# Nanobody mutations against a DUF1722 protein

The target is a DUF1722 domain-containing protein from Lactobacillales.

Target sequence: MNQREAQQEWARWKYYVMARSQAEYLSLRQLFSGNQWDEEKEKSFVASLQRIQKLPANPKAMRNAYEHVWGYYKKQATSDERATFYQKLTAISETKDEALAYLRYLNEKYPNQYLTDSKLFT

Starting nanobody binder, numbered sequentially along the chain: ELQLVESGGGLVQAGGSLTVSCAASGRLDDISEIGWSRQAPGKERELVAVILDGGIPLYADTVKGRFTISRDNAKNTLYLQMNSLKPEDTAMYYCAAELYSRGDLLYWGQGTQVTVSG

The predicted pose of the binder on its target:
Amino acid sequence: MNQREAQQEWARWKYYVMARSQAEYLSLRQLFSGNQWDEEKEKSFVASLQRIQKLPANPKAMRNAYEHVWGYYKKQATSDERATFYQKLTAISETKDEALAYLRYLNEKYPNQYLTDSKLFT
Amino acid sequence: ELQLVESGGGLVQAGGSLTVSCAASGRLDDISEIGWSRQAPGKERELVAVILDGGIPLYADTVKGRFTISRDNAKNTLYLQMNSLKPEDTAMYYCAAELYSRGDLLYWGQGTQVTVSG
């Protein structure tokens, strides 16, 4: 895939990656910060996505990513929706996550196509 | 239209300190992430530090413990405080931002030069 296609694919994956590992998010962010795209970078990108999908739950990374994604809705959301989101965000554990489903609900009510196409939500 | 203008670069001795600034204007409420990248001559541009919308700073391993990123929302200005500077920190430093509406694209400033001698 060329650089433009890879950047578009990264945009689909970035919040999924952010929710799994901040270190992996930075590594992939760095991969796309450069001026050039080549076969070595493409192989690294594909391999990283495969590895990241096998990572165990990481509540700290999940809370960071979901709070960042909440930023897409914070101007439109009601005070009750804000309180509900932060209650669910705080309750995240290795075995409990009601915040992701709530973000999907917010995206249905306040649609954003960029997030609709995101791997975090699909 | 988002505009990013860097300033504060200059010549500094190894071991010294310098702070660079990035003034942001336009679409300020659409910024999802803002940070610093750098490009040394003959090298690829590399990520230095970012602040996510929520104030969480993330740093490249090469600058952890030496550099501090901060944001003054009242002035719409991003800072990078650089301590314990090394000759390998010599680069053009760019401010870059991601918008919520265009998460597939980074917006770049024109850069400010930092040169570390010694």

Every structure and outcome here is inferred from computational predictions, and none is measured.

## 1. Candidate S32H

Does S32H reduce binding to the target?

Prediction: Yes, it reduces modelled binding, and the starting design remains the running best.

In the binder's CDR1 loop, Ser32 only grazes target His68. Histidine packs against target Tyr15 and His68 and hydrogen-bonds to the latter, while the backbone of binder Gly103 loses its hydrogen bond to target Tyr114. Despite its added contacts, the ring may crowd a site better suited to a small residue.

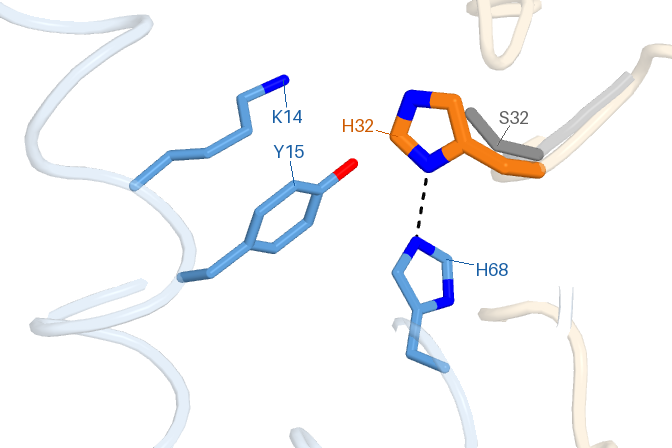
S32H beside target Lys14, Tyr15 and His68, with the old side chain gray, the new one orange and target residues blue. Dashes in these pictures mark polar contacts in a single prediction; some don't hold up in repeat predictions, and the text doesn't count them.

## 2. Candidate D104F

Is binding diminished in the D104F variant?

Prediction: No, computed binding is undiminished, but without a gain Asp104 stays.

This CDR3 aspartate lightly touches target Ala11 and Tyr114. Phenylalanine rests against Ala11, and the backbone hydrogen bond from binder Gly103 to target Tyr114 disappears. The extra hydrophobic contact brings no net benefit.

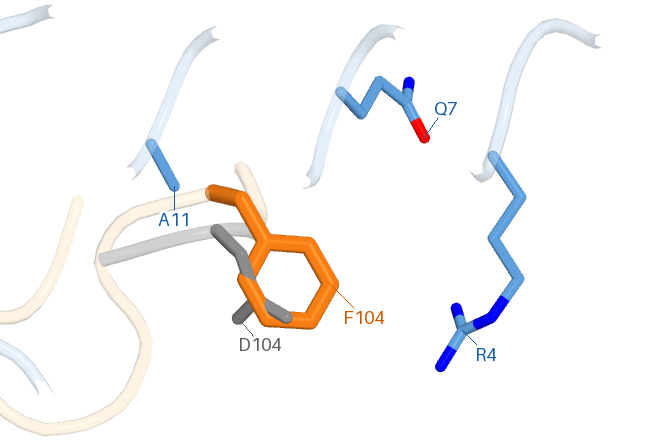
D104F with target Arg4, Gln7 and Ala11.

## 3. Candidate E98V

E98V: good idea or bad idea for binding?

Prediction: Neither, really. Predicted binding holds steady, and Glu98 is retained.

Valine removes this CDR3 residue's salt bridge to target Lys14. Elsewhere, binder Arg45 packs against target Asn35, and target Lys75 pairs with binder Asp30 but also sits near the like-charged binder Arg27. The original bridge may be dispensable, or these shifts may compensate.

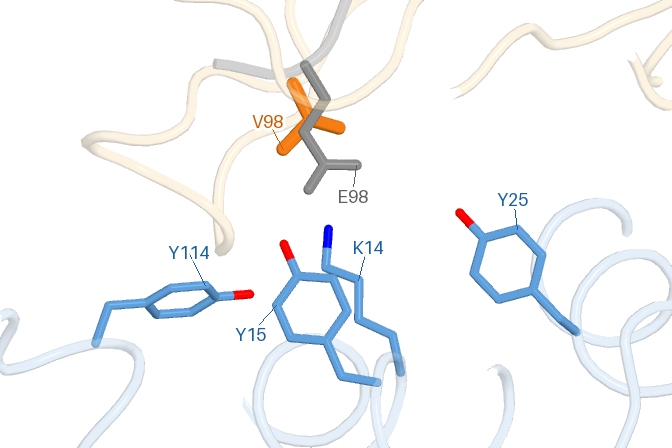
E98V with target Lys14, Tyr15, Tyr25 and Tyr114.

## 4. Candidate D29W

Does D29W reduce binding?

Prediction: No, modelled binding holds. The running best is unchanged.

Asp29 in CDR1 both packs against target Lys75 and forms a salt bridge with it. Tryptophan keeps only the packing. An aromatic ring can lie favorably along a lysine, which may offset the lost charge pair.

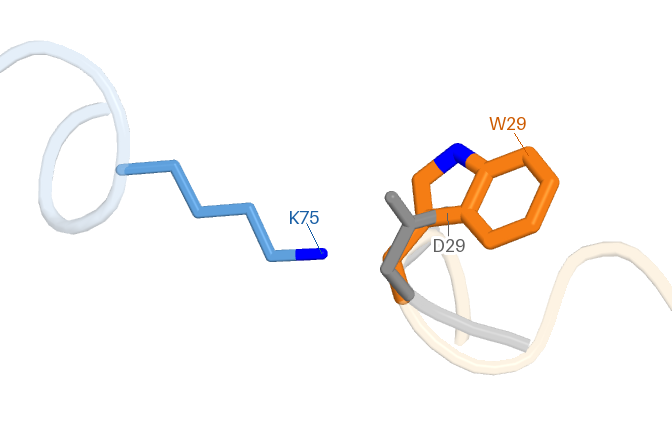
D29W with target Lys75.

## 5. Candidate G54T/I56L

Is binding diminished in the G54T/I56L variant?

Prediction: No; computed binding is enhanced, and both mutations enter the running best.

In CDR2, Gly54 has no stable target contact, whereas threonine packs against target Glu67 and His68. Leu56 keeps isoleucine's contact with target Asn64 and also reaches Gln22. Binder Asp53 gains a hydrogen bond to target His68, while binder Leu106 leaves target Arg29. A fuller fit against the target's helices plausibly helps, though neither mutation can take the credit alone.

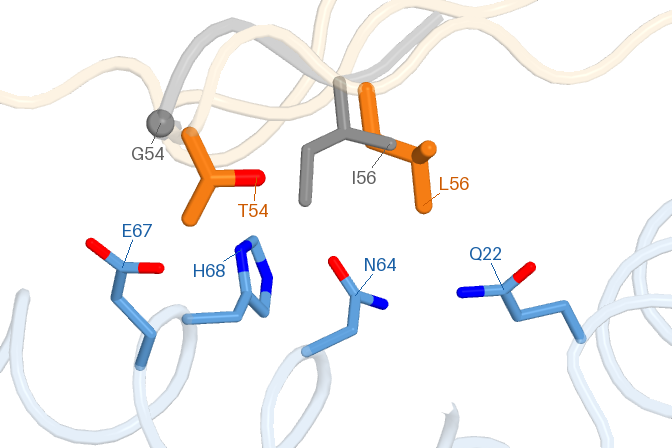
G54T/I56L with target Gln22, Asn64, Glu67 and His68.

## 6. Candidate L28T

Is L28T a good or bad idea for binding?

Prediction: Neither. Expected binding matches the running best, so Leu28 stays.

Neither residue at this CDR1 position makes lasting contact with the target. Binder Gln39 and Arg45 gain contacts with target Asn35, and binder Gly103 loses its hydrogen bond to target Tyr114, with no apparent net effect.

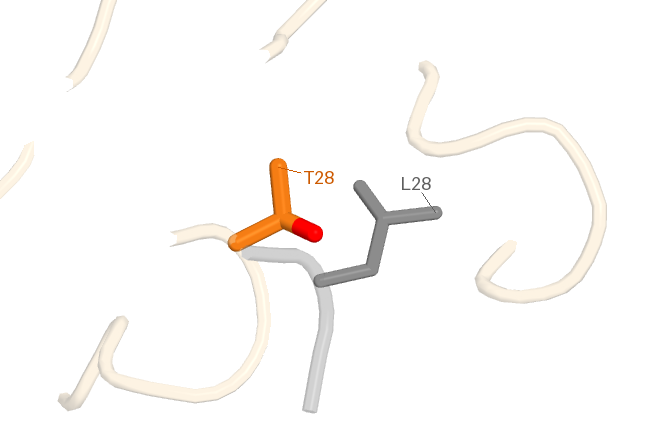
L28T, with no target residue near enough to draw.

## 7. Candidate P57E

Does P57E reduce binding?

Prediction: No, it increases predicted binding and is carried forward.

Neither proline nor glutamate at this CDR2 position steadily engages the target. Elsewhere, binder Leu52 gains packing against target His68, and binder Arg45 and Thr54 gain hydrogen bonds to target Ser33 and Asn64, respectively. Binder Asp53 loses its salt bridge to target Lys74. Removing proline's backbone constraint may let the loop settle, but no direct contact explains the gain.

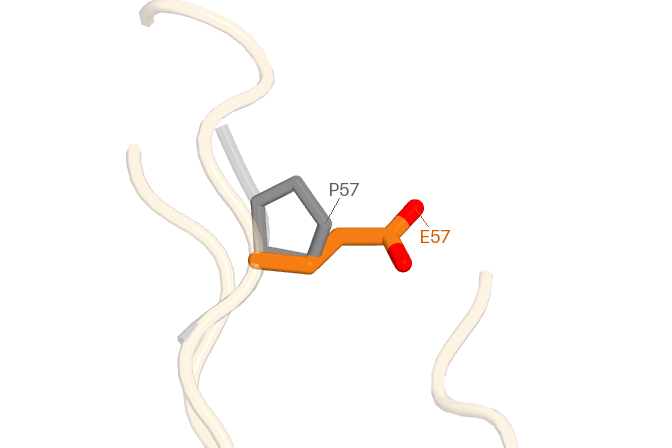
P57E, with no target residue within drawing range.

## 8. Candidate L56I/D104P

Is binding diminished in the L56I/D104P variant?

Prediction: No, modelled binding is about the same. Neither mutation is kept.

Returning to isoleucine in CDR2 gives up target Gln22 but retains Asn64. In CDR3, Pro104 packs against target Ala11 and Tyr114, which aspartate only brushes. Hydrogen bonds vanish from binder Thr54 to target Asn64 and from binder Gly103 to target Lys14 and Tyr114. New packing may balance these losses, but the mutations' effects cannot be separated.

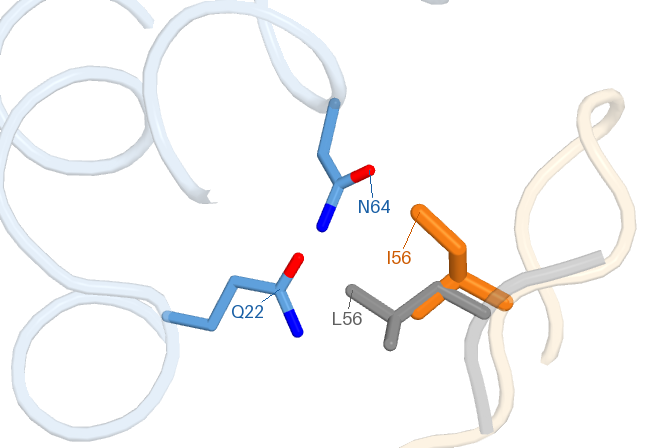
L56I with target Gln22 and Asn64.

## 9. Candidate V50K

V50K: good idea or bad idea for binding?

Prediction: Bad idea; computed binding drops sharply, and Val50 stays.

This CDR2 valine sits just within reach of target Arg29. Lysine puts a positive charge beside that arginine, so repulsion, perhaps with crowding, is the likely cause. Binder Glu98 gains a salt bridge to Arg29, but other shifts include lost packing between binder Leu47 and target Gln30 and a lost hydrogen bond from binder Tyr100 to the target's His68 backbone.

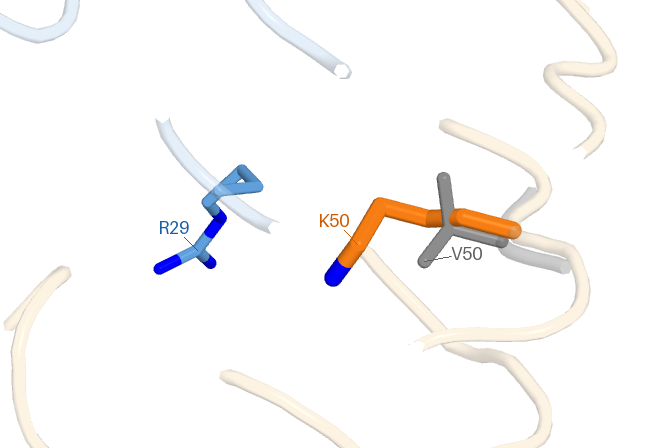
V50K with target Arg29.

## 10. Candidate L52N

Does L52N reduce binding?

Prediction: Yes, it reduces expected binding. The running best keeps Leu52.

This CDR2 leucine nestles against target Met18 and His68. Asparagine loses Met18 and scarcely reaches His68. Although similar in size, the polar amide probably cannot replace leucine's hydrophobic contact with the methionine and the histidine ring.

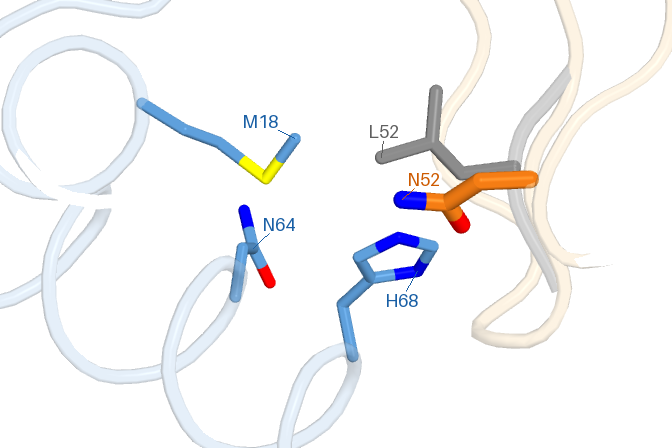
L52N with target Met18, Asn64 and His68.

## 11. Candidate G103P

Is binding diminished in the G103P variant?

Prediction: No; modelled binding is enhanced, and G103P joins the running best.

Gly103 in CDR3 hydrogen-bonds through its backbone to target Lys14 and Tyr114. Proline keeps the Lys14 bond and trades the other for packing against target Ala11 and Tyr114. Its ring adds nonpolar surface and may hold the loop in a suitable shape. The gain comes even though binder Arg102 approaches the like-charged target Arg4.

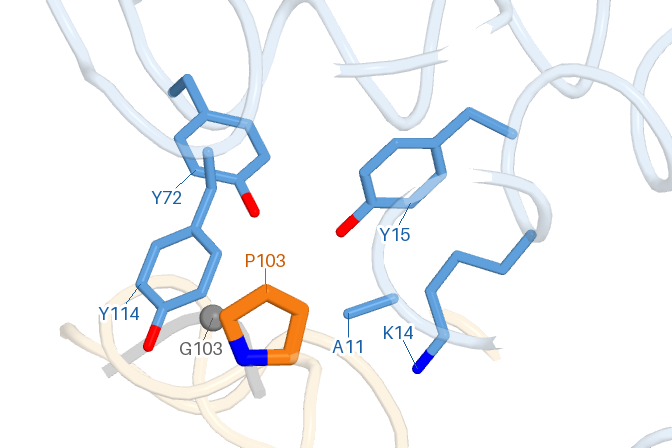
G103P with target Ala11, Lys14, Tyr15, Tyr72 and Tyr114.

## 12. Candidate L105I

Is L105I a good or bad idea for binding?

Prediction: Neither, really. Predicted binding holds steady, and Leu105 remains.

This CDR3 leucine skims target Arg4 and Gln7, while isoleucine makes no consistent contact. Binder Leu58 picks up packing against target Tyr25. A conservative swap at the interface's edge probably has little to disturb.

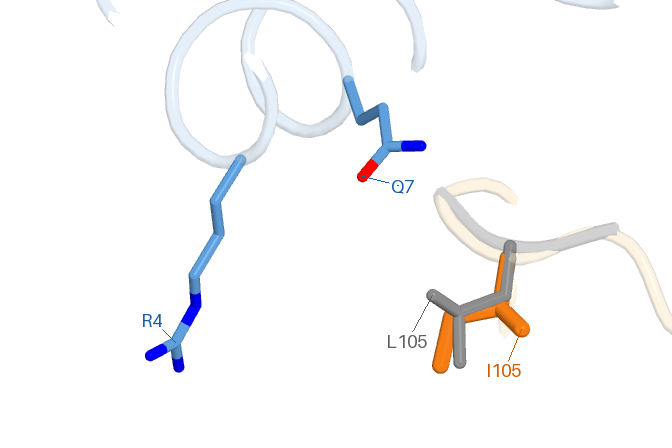
L105I with target Arg4 and Gln7.

## 13. Candidate S32G

Does S32G reduce binding?

Prediction: No, computed binding holds level, so Ser32 stays.

Like serine, glycine at this CDR1 site makes only glancing contact with target His68. Small additions elsewhere include a hydrogen bond from binder Tyr100 to that histidine. Together with S32H, this suggests that being small matters more here than having a hydroxyl.

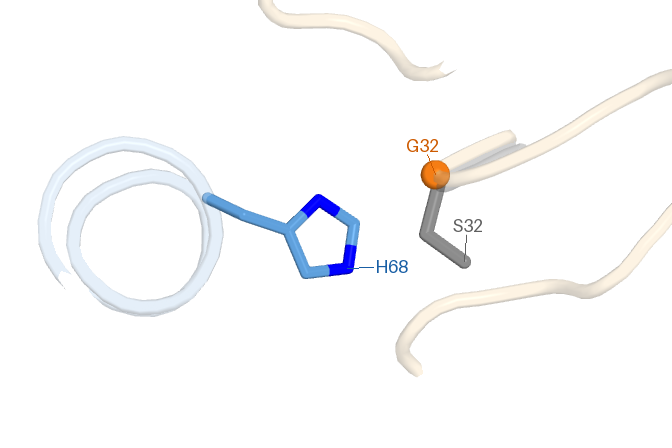
S32G with target His68.

## 14. Candidate T54Y

Is binding diminished in the T54Y variant?

Prediction: No, expected binding is undiminished, though no better. Thr54 is retained.

In CDR2, threonine hydrogen-bonds to target Asn64 and packs against Glu67 and His68. Tyrosine keeps target Glu67 and reaches Trp70 and Gly71 instead, hydrogen-bonding to Trp70. Binder Asp53 exchanges its hydrogen bond to target His68 for a salt bridge to Lys74. The site seems to accommodate either arrangement.

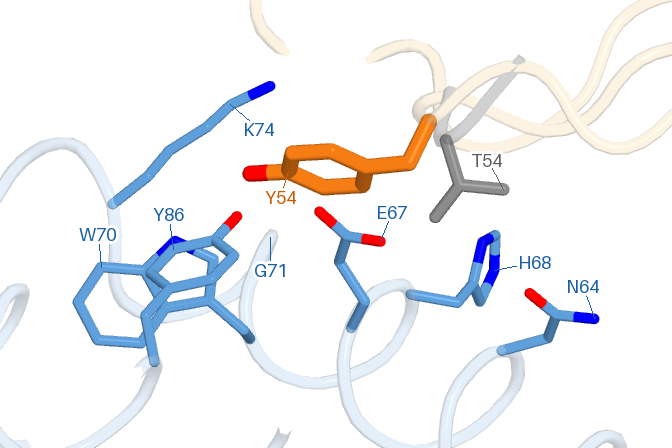
T54Y with target residues including Asn64, Glu67, His68, Trp70 and Gly71.

## 15. Candidate L106Q

L106Q: good idea or bad idea for binding?

Prediction: Neither. Modelled binding holds steady, and Leu106 stays.

In the running best, this CDR3 leucine lies against target Arg29; glutamine only brushes target Arg29, Phe32 and Ser33. New salt bridges link binder Glu98 to target Arg29 and binder Asp53 to target Lys74. These may offset the reduced packing and some lost contacts with target Asn35 and Asn64.

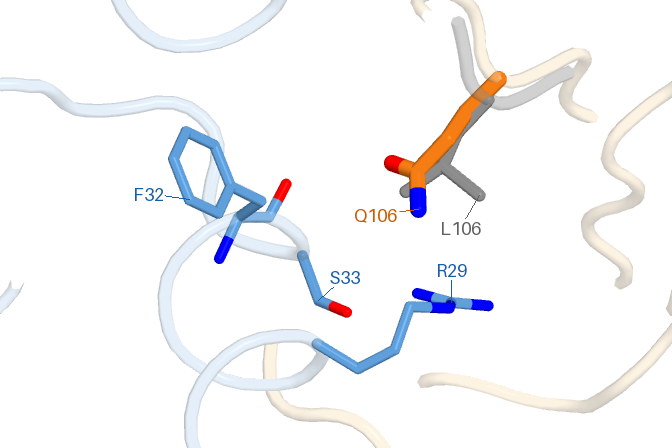
L106Q with target Arg29, Phe32 and Ser33.

## 16. Candidate E98D

Does E98D reduce binding?

Prediction: No, predicted binding holds. The running best is unchanged.

The shorter aspartate preserves the CDR3 salt bridge to target Lys14. Since valine is also tolerated in the starting design, this position appears undemanding about both length and negative charge.

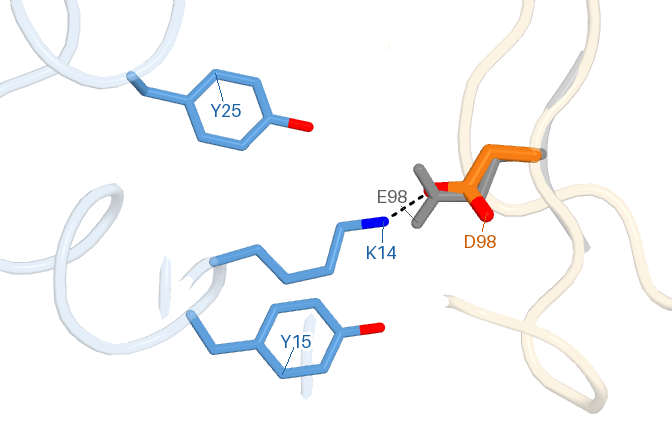
E98D with target Lys14, Tyr15 and Tyr25.

## 17. Candidate Y100T

Is binding diminished in the Y100T variant?

Prediction: Yes, computed binding is diminished, and Tyr100 is kept.

This CDR3 tyrosine lies across target His68, Gly71 and Tyr72 and hydrogen-bonds to the His68 backbone. Threonine retains only the packing and backbone hydrogen bond with Tyr72. Binder Asp29 and Leu52 also lose packing against target Lys75 and His68, respectively. Glycine leaves room on the target helix that an aromatic ring probably fills better than a short side chain.

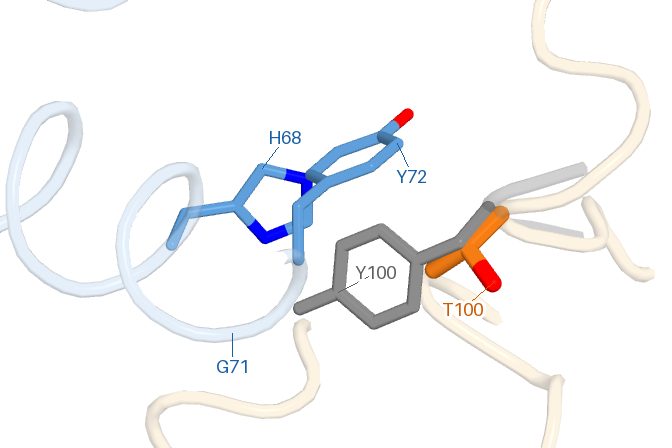
Y100T with target His68, Gly71 and Tyr72.

## The overall best design

The highest-ranked variant carries G54T/I56L/P57E/G103P and is predicted to bind far better than the start.

Its sequence: ELQLVESGGGLVQAGGSLTVSCAASGRLDDISEIGWSRQAPGKERELVAVILDTGLELYADTVKGRFTISRDNAKNTLYLQMNSLKPEDTAMYYCAAELYSRPDLLYWGQGTQVTVSG

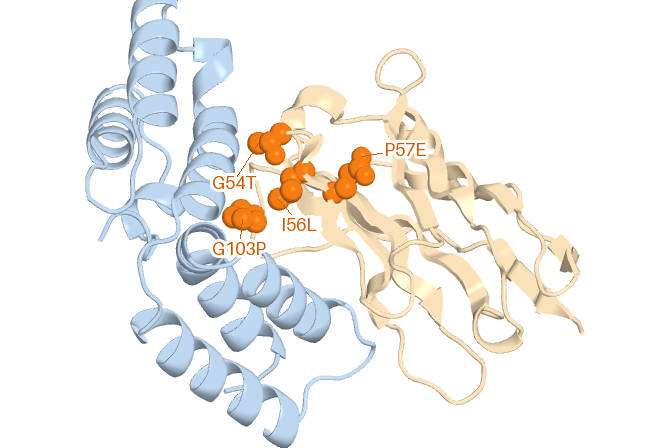
The whole final complex, with the target pale blue, the binder pale orange and side chains that differ from the start as orange spheres.

## What this target wants from a binder

The predictions favor close packing by CDR2 and CDR3 against the target's helices. The clearest preferences are hydrophobic Leu52 against target Met18 and His68, aromatic Tyr100 over target His68, Gly71 and Tyr72, and rigid Pro103 against target Ala11 and Tyr114. Binder Thr54 and Leu56 are favored as a pair, with tyrosine also accepted at 54. Glutamate outranks proline at binder position 57, probably indirectly.

In the modelled complex, binder Glu33 also pairs with target Arg29, while framework Glu44, Arg45 and Leu47 engage that helix and the adjoining loop, although no candidate tests these residues. Binder positions 28, 29, 98, 104, 105 and 106 tolerate the substitutions tried without improving.

The predictions disfavor histidine in place of a small residue at binder position 32, a polar amide at 52 and loss of the ring at 100. Above all, they argue against a long, positively charged side chain at 50, beside target Arg29.